An aspartate, next to a histidine and a proline, marked the site studied here on the J domain of the chaperone DnaJ from Rhodopseudomonas sp. The binder was an antibody Fv. Nothing was measured at the bench: all structures and effects on binding were computed.

Target sequence: CYYETLEVERNADDSTLKSAFRKLAMKWHPDRNPGDPQCEIKFKEINEAYEVLKDGDKRAAYDRYG

Starting antibody: VH: QVQLVQSGAEVKKPGASVKVSCKASGYTFTDGVIHWVRQAPGQGLEWVGWIWISLDLTFYAQKFRGRVTMTRDTSISTAYMELSRLRSDDTAVYYCARLKSWLRSPSRALDPWGRGTLVTVSS VL: QAVLTQPPSVSGAPGQRVTISCTGSSSNIGAGYSVHWYQQLPGTAPKLLIYENNKRPSGVPDRFSGSKSGTSASLAITGLQAEDEADYYCQSLDSSLKAFVFGGGTQLTVL

Modelled complex:
């Protein structure tokens, strides 16, 4: 679930999503966590989640079809 | 095609600040990360830092923290690097460069580069 | 001062093969980070030549190749041409410095 990936509620607004993503990006960015393969995996996951949820049309489709 | 067009050469005195601009075209500017790299005359390349455009999130090399500020204006697709309290050893060509494959971890290659902005610091 | 060590200069005659080494440590290349290479022609900006150790961007001829082993990387240029005369830089990530790091550069002269 993308909402769980970003650690936000399903009803999060755009400002909340961006804040959550920025916080997670700072924590998991590979440049800040060199040598940890889990950071690269996690960073890809949070990017994927944010790319869908930040876009109103993609978010609506995700909420409908999962 | 992706292009990065940089502002013109600057001459500054020690203690001053300089702000270099980098105007991007040919891609969605807010999807990208812009790096800044400098090259002192006759010397190699030195990484200064990057700015994640959409988040306004920055990461600076330790050496420059406290003196460098990277910003952007998304309405004109332009990134900026400001360096304060200039010293003579800050004389260099300052390049902006785009992170290649930014959306695809973990490539850290830079492509393309701007043509560079010479900043000369002299008394 | 460069974290990655490159020979200051190499030379070769047209048509020859040359290699440029990039020696790192356990905190960069030895930690498994990719190596990228840039060509800088005199008076110009660096241009990406090789990325992710051995990949060529579109437009870079296949006579340029890269490899990585252990704590070191190598750029090979076969069929050396006059226009290859340039400075060459390797680049990686360093875990101790938490920074992008470059080699000191290698000046290639074509005799």
């Amino acid at each position: 679930c993308y909402y769980e990936t970003l650690e936000v509620e399903r009803n999060a607004d755009d400002s909340t999503l961006k804040s959550a993503f920025r916080k997670l990006a700072m924590k998991w960015h590979p440049d800040r966590n060199p040598g940890d393969p889990q950071c690269e995996i996690k960073f890809k996951e949070i990017n994927e989640a944010y790319e869908v949820l930040k876009d109103g049309d993609k978010r609506a489709a995700y909420d409908r079809y999962g | 095609q992706v292009q990065l067009v940089q502002s013109g050469a600057e001459v500054k005195k020690p203690g001053a600040s300089v702000k270099v601009s980098c105007k991007a075209s040919g891609y969605t500017f807010t999807d990208g990360v812009i790096h800044w790299v400098r090259q002192a005359p006759g010397q190699g390349l030195e990484w200064v830092g990057w700015i994640w455009i959409s988040l306004d999130l920055t990461f600076y090399a330790q050496k420059f923290r406290g003196r460098v500020t990277m910003t952007r204006d998304t309405s004109i697709s332009t990134a900026y690097m400001e360096l304060s309290r200039l010293r003579s050893d800050d004389t260099a060509v300052y390049y902006c460069a785009r992170l290649k494959s930014w959306l695809r971890s973990p490539s850290r290659a830079l492509d393309p580069w701007g043509r560079g902005t010479l900043v000369t610091v002299s008394s | 001062q460069a974290v990655l060590t490159q020979p200051p200069s190499v030379s070769g005659a047209p048509g020859q093969r040359v290699t440029i080494s990039c020696t790192g440590s356990s905190s960069n290349i030895g930690a498994g980070y990719s190596v990228h290479w840039y060509q800088q022609l005199p008076g110009t900006a660096p241009k990406l030549l090789i990325y992710e150790n051995n990949k060529r961007p579109s437009g870079v001829p296949d006579r340029f190749s890269g490899s990585k082993s252990g704590t070191s990387a190598s750029l090979a240029i076969t069929g050396l041409q006059a226009e290859d005369e340039a400075d060459y830089y390797c680049q990686s990530l360093d875990s101790s410095l938490k920074a992008f790091v470059f080699g000191g550069g290698t000046q290639l002269t074509v005799l």

Residues are numbered sequentially along each chain. At the start, the aspartate, target D31, met heavy-chain W50 and R108 and light-chain F100. CDR-H2 lay against the helix bearing target K18, F21 and R22, while the light chain covered the loop at target P34 and G35. Each round made one mutation in the parent, the best design up to that point.

The sequence containing W to N at heavy-chain position 50 was predicted to bind the target far more loosely. This CDR-H2 tryptophan had rested against target H29 and hydrogen-bonded to D31. The variant could not be placed reliably, so the need for the large ring was only an inference. The parent was kept.

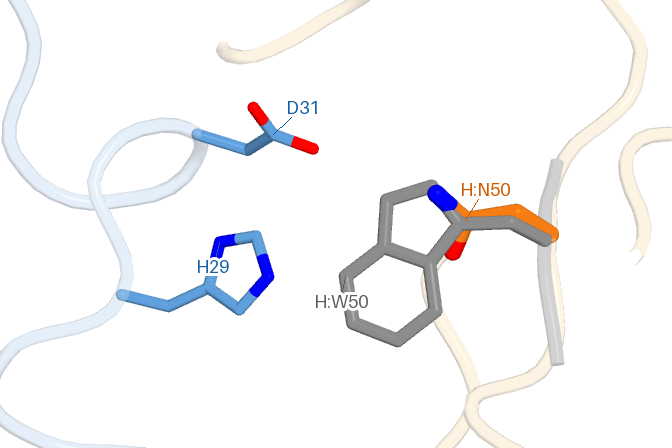
Heavy-chain W to N at position 50, overlaid on the parent's pose, with the old side chain gray, the new one orange, and target H29 and D31 blue. Dashes in these pictures mark polar contacts in a single prediction; the description keeps to bonds found in a majority of the models.

According to the prediction, L to W at heavy-chain position 55 made the binder much worse at holding the target. The CDR-H2 leucine had nestled among target K18, F21 and R22, with a backbone hydrogen bond to R22. Tryptophan was perhaps too bulky, although no dependable structure emerged to show it. Leucine stayed.

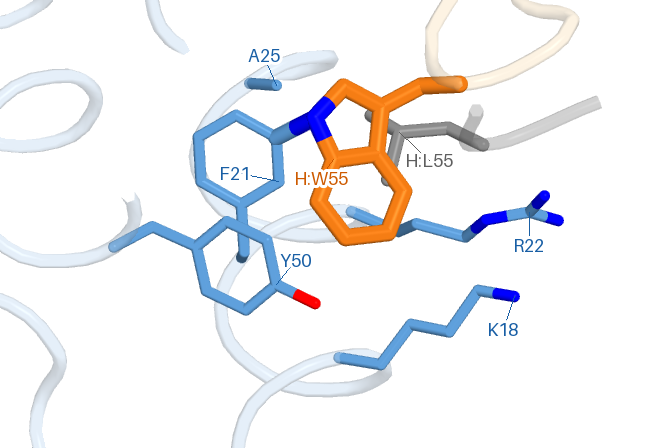
Heavy-chain L to W at position 55, with target K18, F21, R22, A25 and Y50.

The expected effect on affinity of L to R at heavy-chain position 99 was beneficial. This CDR-H3 leucine had made no lasting contact, whereas arginine formed a salt bridge with target D31, bringing further positive charge to a carboxylate already paired with heavy-chain R108. Heavy-chain T58 also gained a backbone hydrogen bond to target R32. The variant became the parent.

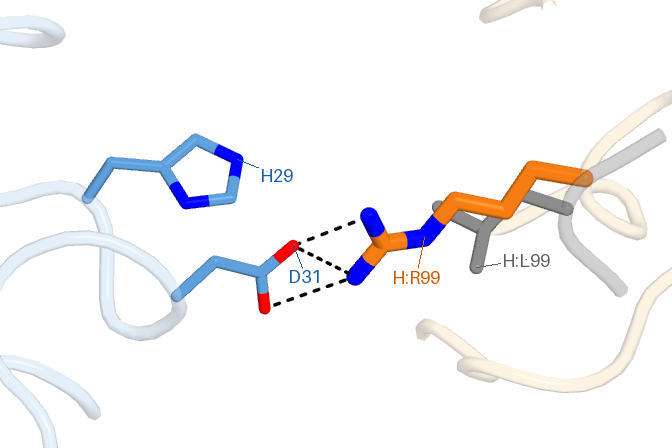
Heavy-chain L to R at position 99, with target H29 and D31.

Carrying V to Y at heavy-chain position 33, the binder was modelled to bind better than the parent. The short CDR-H1 valine had no consistent partner, but tyrosine reached far enough to hydrogen-bond to target H29. In CDR-H3, W102 also settled against target P30 and L103 against target E51, so some of the benefit may have been indirect. The mutation was carried forward.

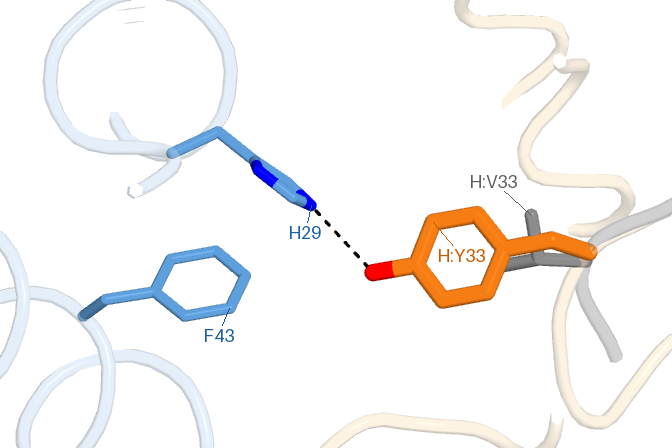
Heavy-chain V to Y at position 33, with target H29 and F43.

The sequence containing D to E at heavy-chain position 56 bound with essentially unchanged predicted tightness. Both acids made a backbone hydrogen bond from CDR-H2 to target R22, and the longer side chain added no contact. The parent stood.

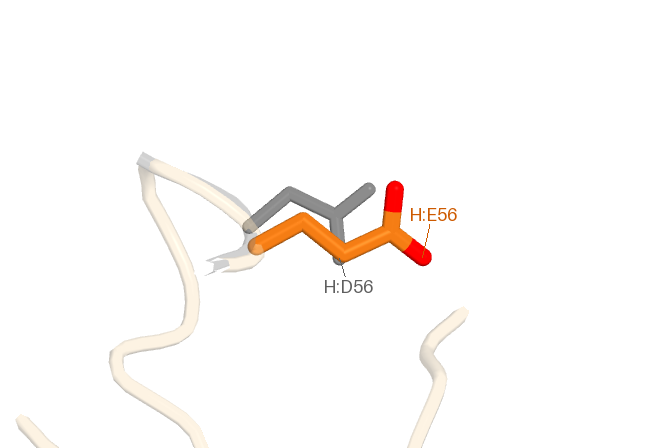
Heavy-chain D to E at position 56, with no target residue near enough to draw.

By the prediction, S to Y at heavy-chain position 54 made the binder better at holding the target. Serine, in CDR-H2, had offered only a backbone hydrogen bond to target K18. Tyrosine preserved it, lay against target K18 and Y50, and hydrogen-bonded to the latter. A ring with a polar tip apparently suited surface that serine had left uncovered. This variant became the parent.

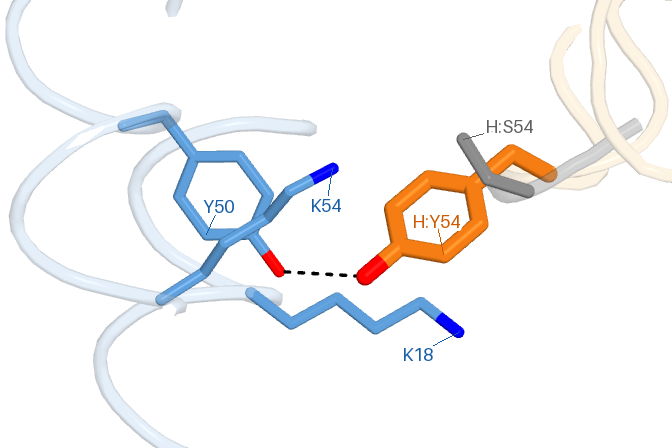
Heavy-chain S to Y at position 54, with target K18, Y50 and K54.

No appreciable effect on affinity was expected from L to M at light-chain position 93. The CDR-L3 leucine had grazed target P34, and the more flexible methionine fitted against both D31 and P34. The added contact brought no evident benefit, and the mutation was set aside.

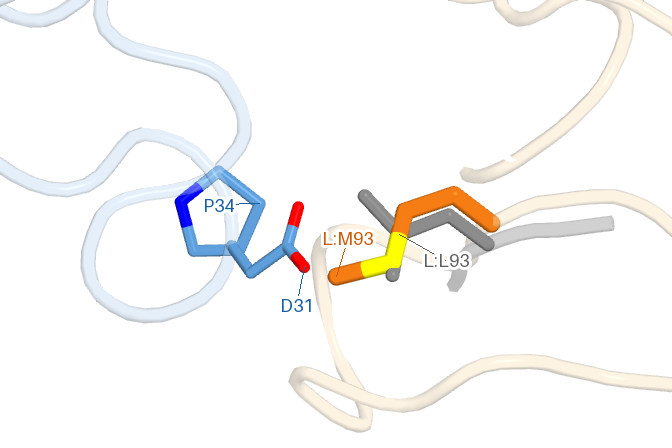
Light-chain L to M at position 93, with target D31 and P34.

With L to I at heavy-chain position 55, the binder was computed to bind worse than the parent. Isoleucine retained the packing against target K18, F21 and R22 and the backbone hydrogen bond, so the contacts did not explain the loss. Branching nearer the backbone may have fitted less comfortably. Leucine was retained.

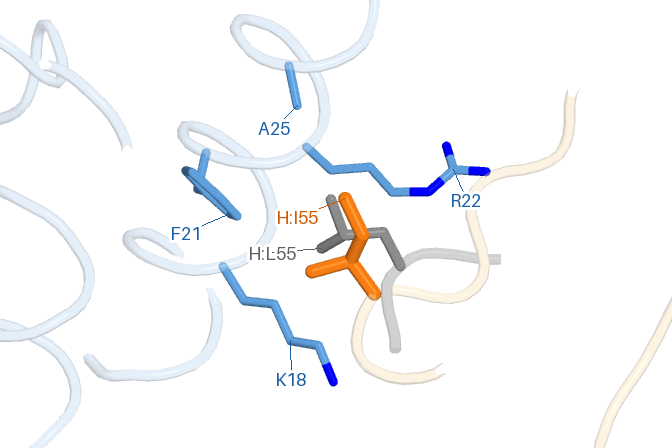
Heavy-chain L to I at position 55, with target K18, F21, R22 and A25.

The sequence containing W to S at heavy-chain position 50 was predicted to bind more loosely. In this parent, tryptophan covered target H29 and D31 and hydrogen-bonded to D31. Serine, presumably too short, kept no stable contact. Light-chain F100 also lost touch with target D31, and new packing between heavy-chain F59 and target H29 did not compensate. The mutation was dropped.

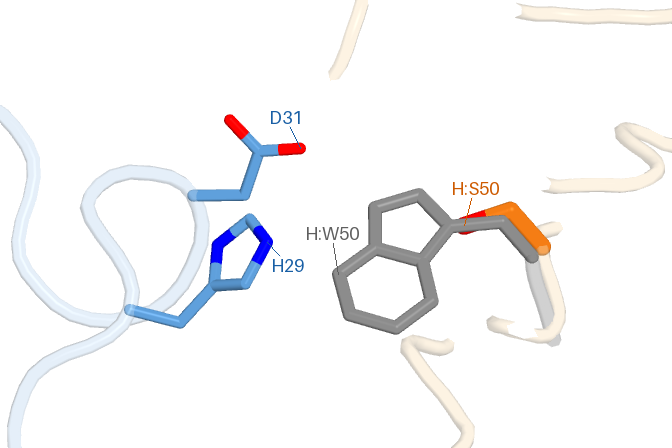
Heavy-chain W to S at position 50, with target H29 and D31.

According to the prediction, L to Y at heavy-chain position 55 left the binder far worse at holding the target. Tyrosine kept target F21 and the backbone hydrogen bond, but traded packing against target K18 and R22 for Y50. Heavy-chain W52 lost target A25, and heavy-chain Y54 lost its hydrogen bond to target Y50, suggesting that the ring disturbed its neighbours. The parent remained.

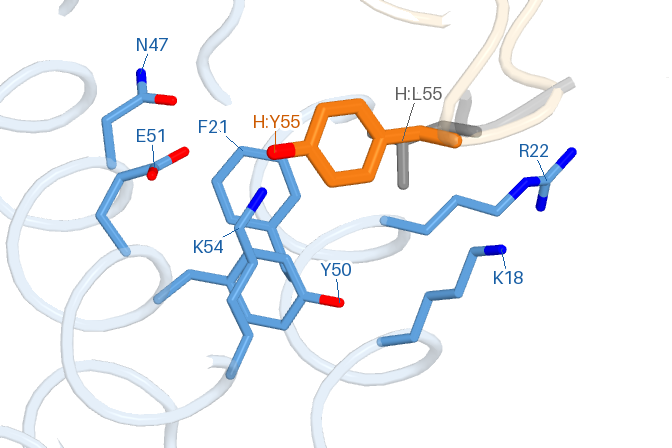
Heavy-chain L to Y at position 55, with target residues including K18, F21, R22 and Y50.

The computed effect on affinity of D to N at light-chain position 94 was negligible. Either residue merely brushed target P34 from CDR-L3, so the charge seemed to matter little there. Aspartate stayed.

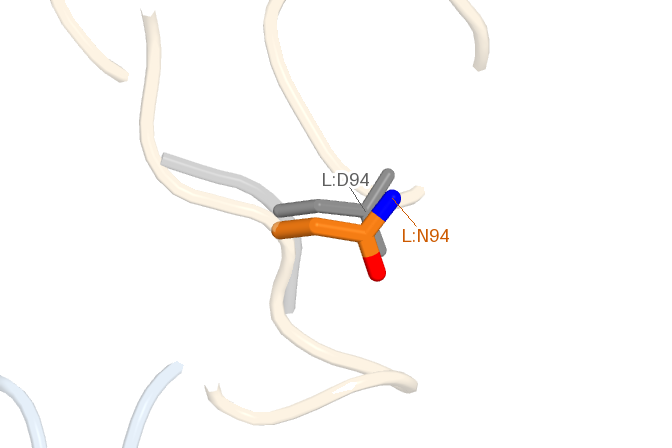
Light-chain D to N at position 94, with no target residue within drawing range.

Carrying F to Y at heavy-chain position 59, the binder was expected to bind like the parent. Both rings lay against target D31 and R32 from CDR-H2, and the added hydroxyl found no hydrogen-bond partner on the target. The mutation was not adopted.

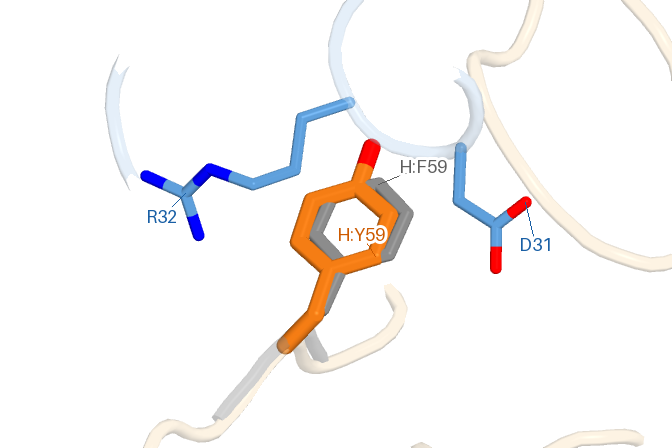
Heavy-chain F to Y at position 59, with target D31 and R32.

The sequence containing W to H at heavy-chain position 50 bound more loosely in the prediction. Histidine preserved the hydrogen bond to target D31 but lost the packing against H29 and D31. This implied that the broad face of the indole mattered beyond its hydrogen bond. Tryptophan was kept.

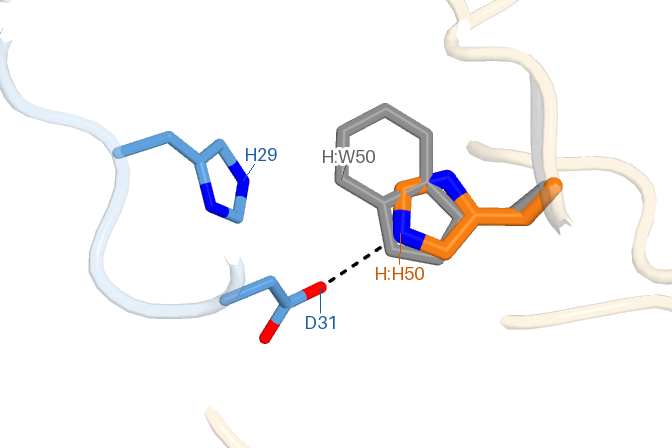
Heavy-chain W to H at position 50, with target H29 and D31.

As modelled, S to A at light-chain position 95 made the binder no better or worse at holding the target. Both small residues sat against target P34 from CDR-L3, a contact that apparently needed no hydroxyl. The parent was unchanged.

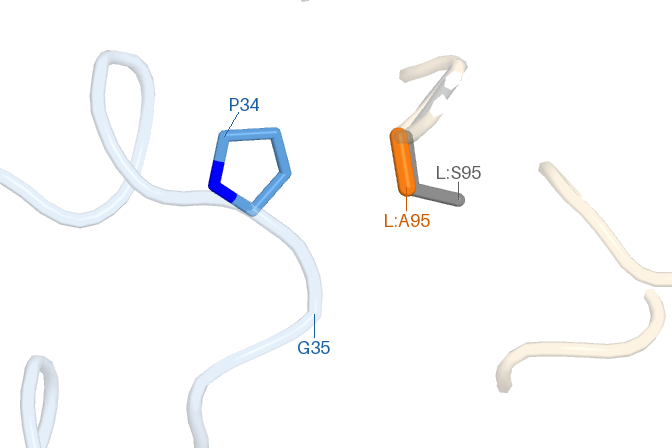
Light-chain S to A at position 95, with target P34 and G35.

The predicted effect on affinity of R to Y at heavy-chain position 108 was strongly detrimental. The CDR-H3 arginine had formed a salt bridge with target D31, which the neutral tyrosine scarcely reached. Light-chain L93 gained packing against target P34, but the lost charge pair probably far outweighed it. Arginine stayed.

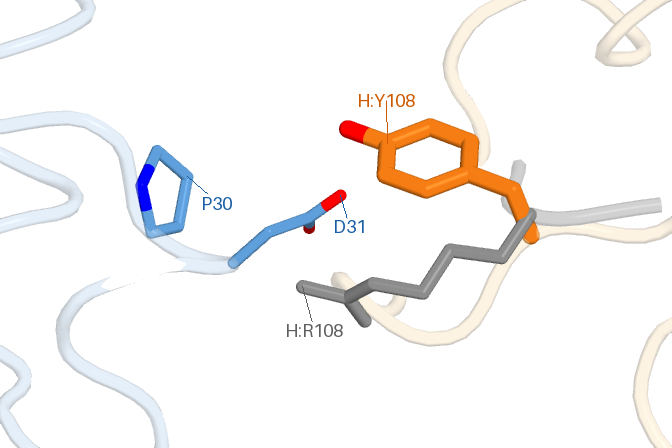
Heavy-chain R to Y at position 108, with target P30 and D31.

Carrying R to M at heavy-chain position 99, the binder was computed to bind worse than the parent. The salt bridge to target D31 gave way to a glancing contact. Methionine, like the original leucine, was uncharged, which pointed to charge as arginine's advantage. The parent was retained.

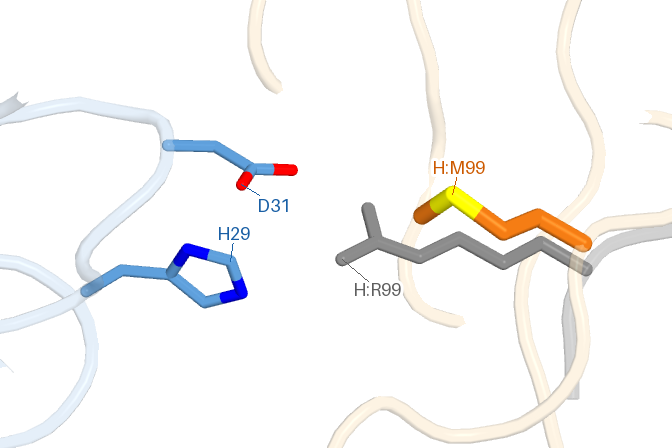
Heavy-chain R to M at position 99, with target H29 and D31.

The best design combined three heavy-chain mutations: L to R at position 99, V to Y at position 33, and S to Y at position 54. It ranked far above the start in predicted binding, and its interface was modelled with confidence.

Final antibody: VH: QVQLVQSGAEVKKPGASVKVSCKASGYTFTDGYIHWVRQAPGQGLEWVGWIWIYLDLTFYAQKFRGRVTMTRDTSISTAYMELSRLRSDDTAVYYCARRKSWLRSPSRALDPWGRGTLVTVSS VL: QAVLTQPPSVSGAPGQRVTISCTGSSSNIGAGYSVHWYQQLPGTAPKLLIYENNKRPSGVPDRFSGSKSGTSASLAITGLQAEDEADYYCQSLDSSLKAFVFGGGTQLTVL

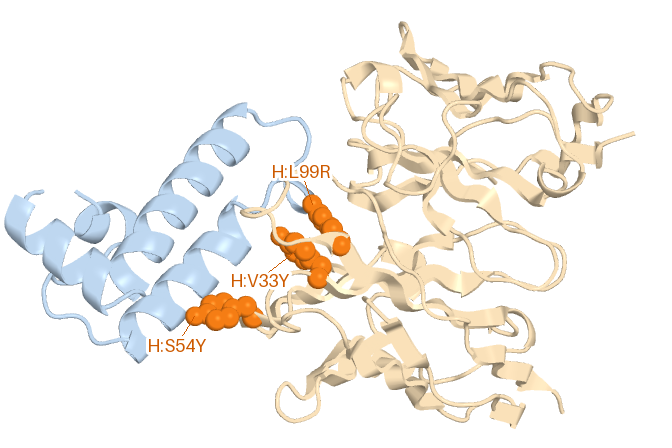
The whole final complex, with the target pale blue, the binder pale orange, and side chains that differ from the start as orange spheres.

The predictions favored a binder that surrounded target D31 and H29. Heavy-chain arginines at positions 99 and 108 paired with the aspartate, tryptophan at position 50 supplied both packing and a hydrogen bond, and tyrosine at position 33 hydrogen-bonded to the histidine. Against the helical surface at target K18, F21, R22 and Y50, they favored heavy-chain tyrosine at position 54 and leucine at position 55, beside the untested W52. Conservative mutations at heavy-chain positions 56 and 59 and light-chain positions 93 to 95 made little difference. The changes to avoid, by these predictions, were a neutral residue in place of either arginine, a smaller side chain at heavy-chain position 50, and a large aromatic residue or isoleucine at heavy-chain position 55.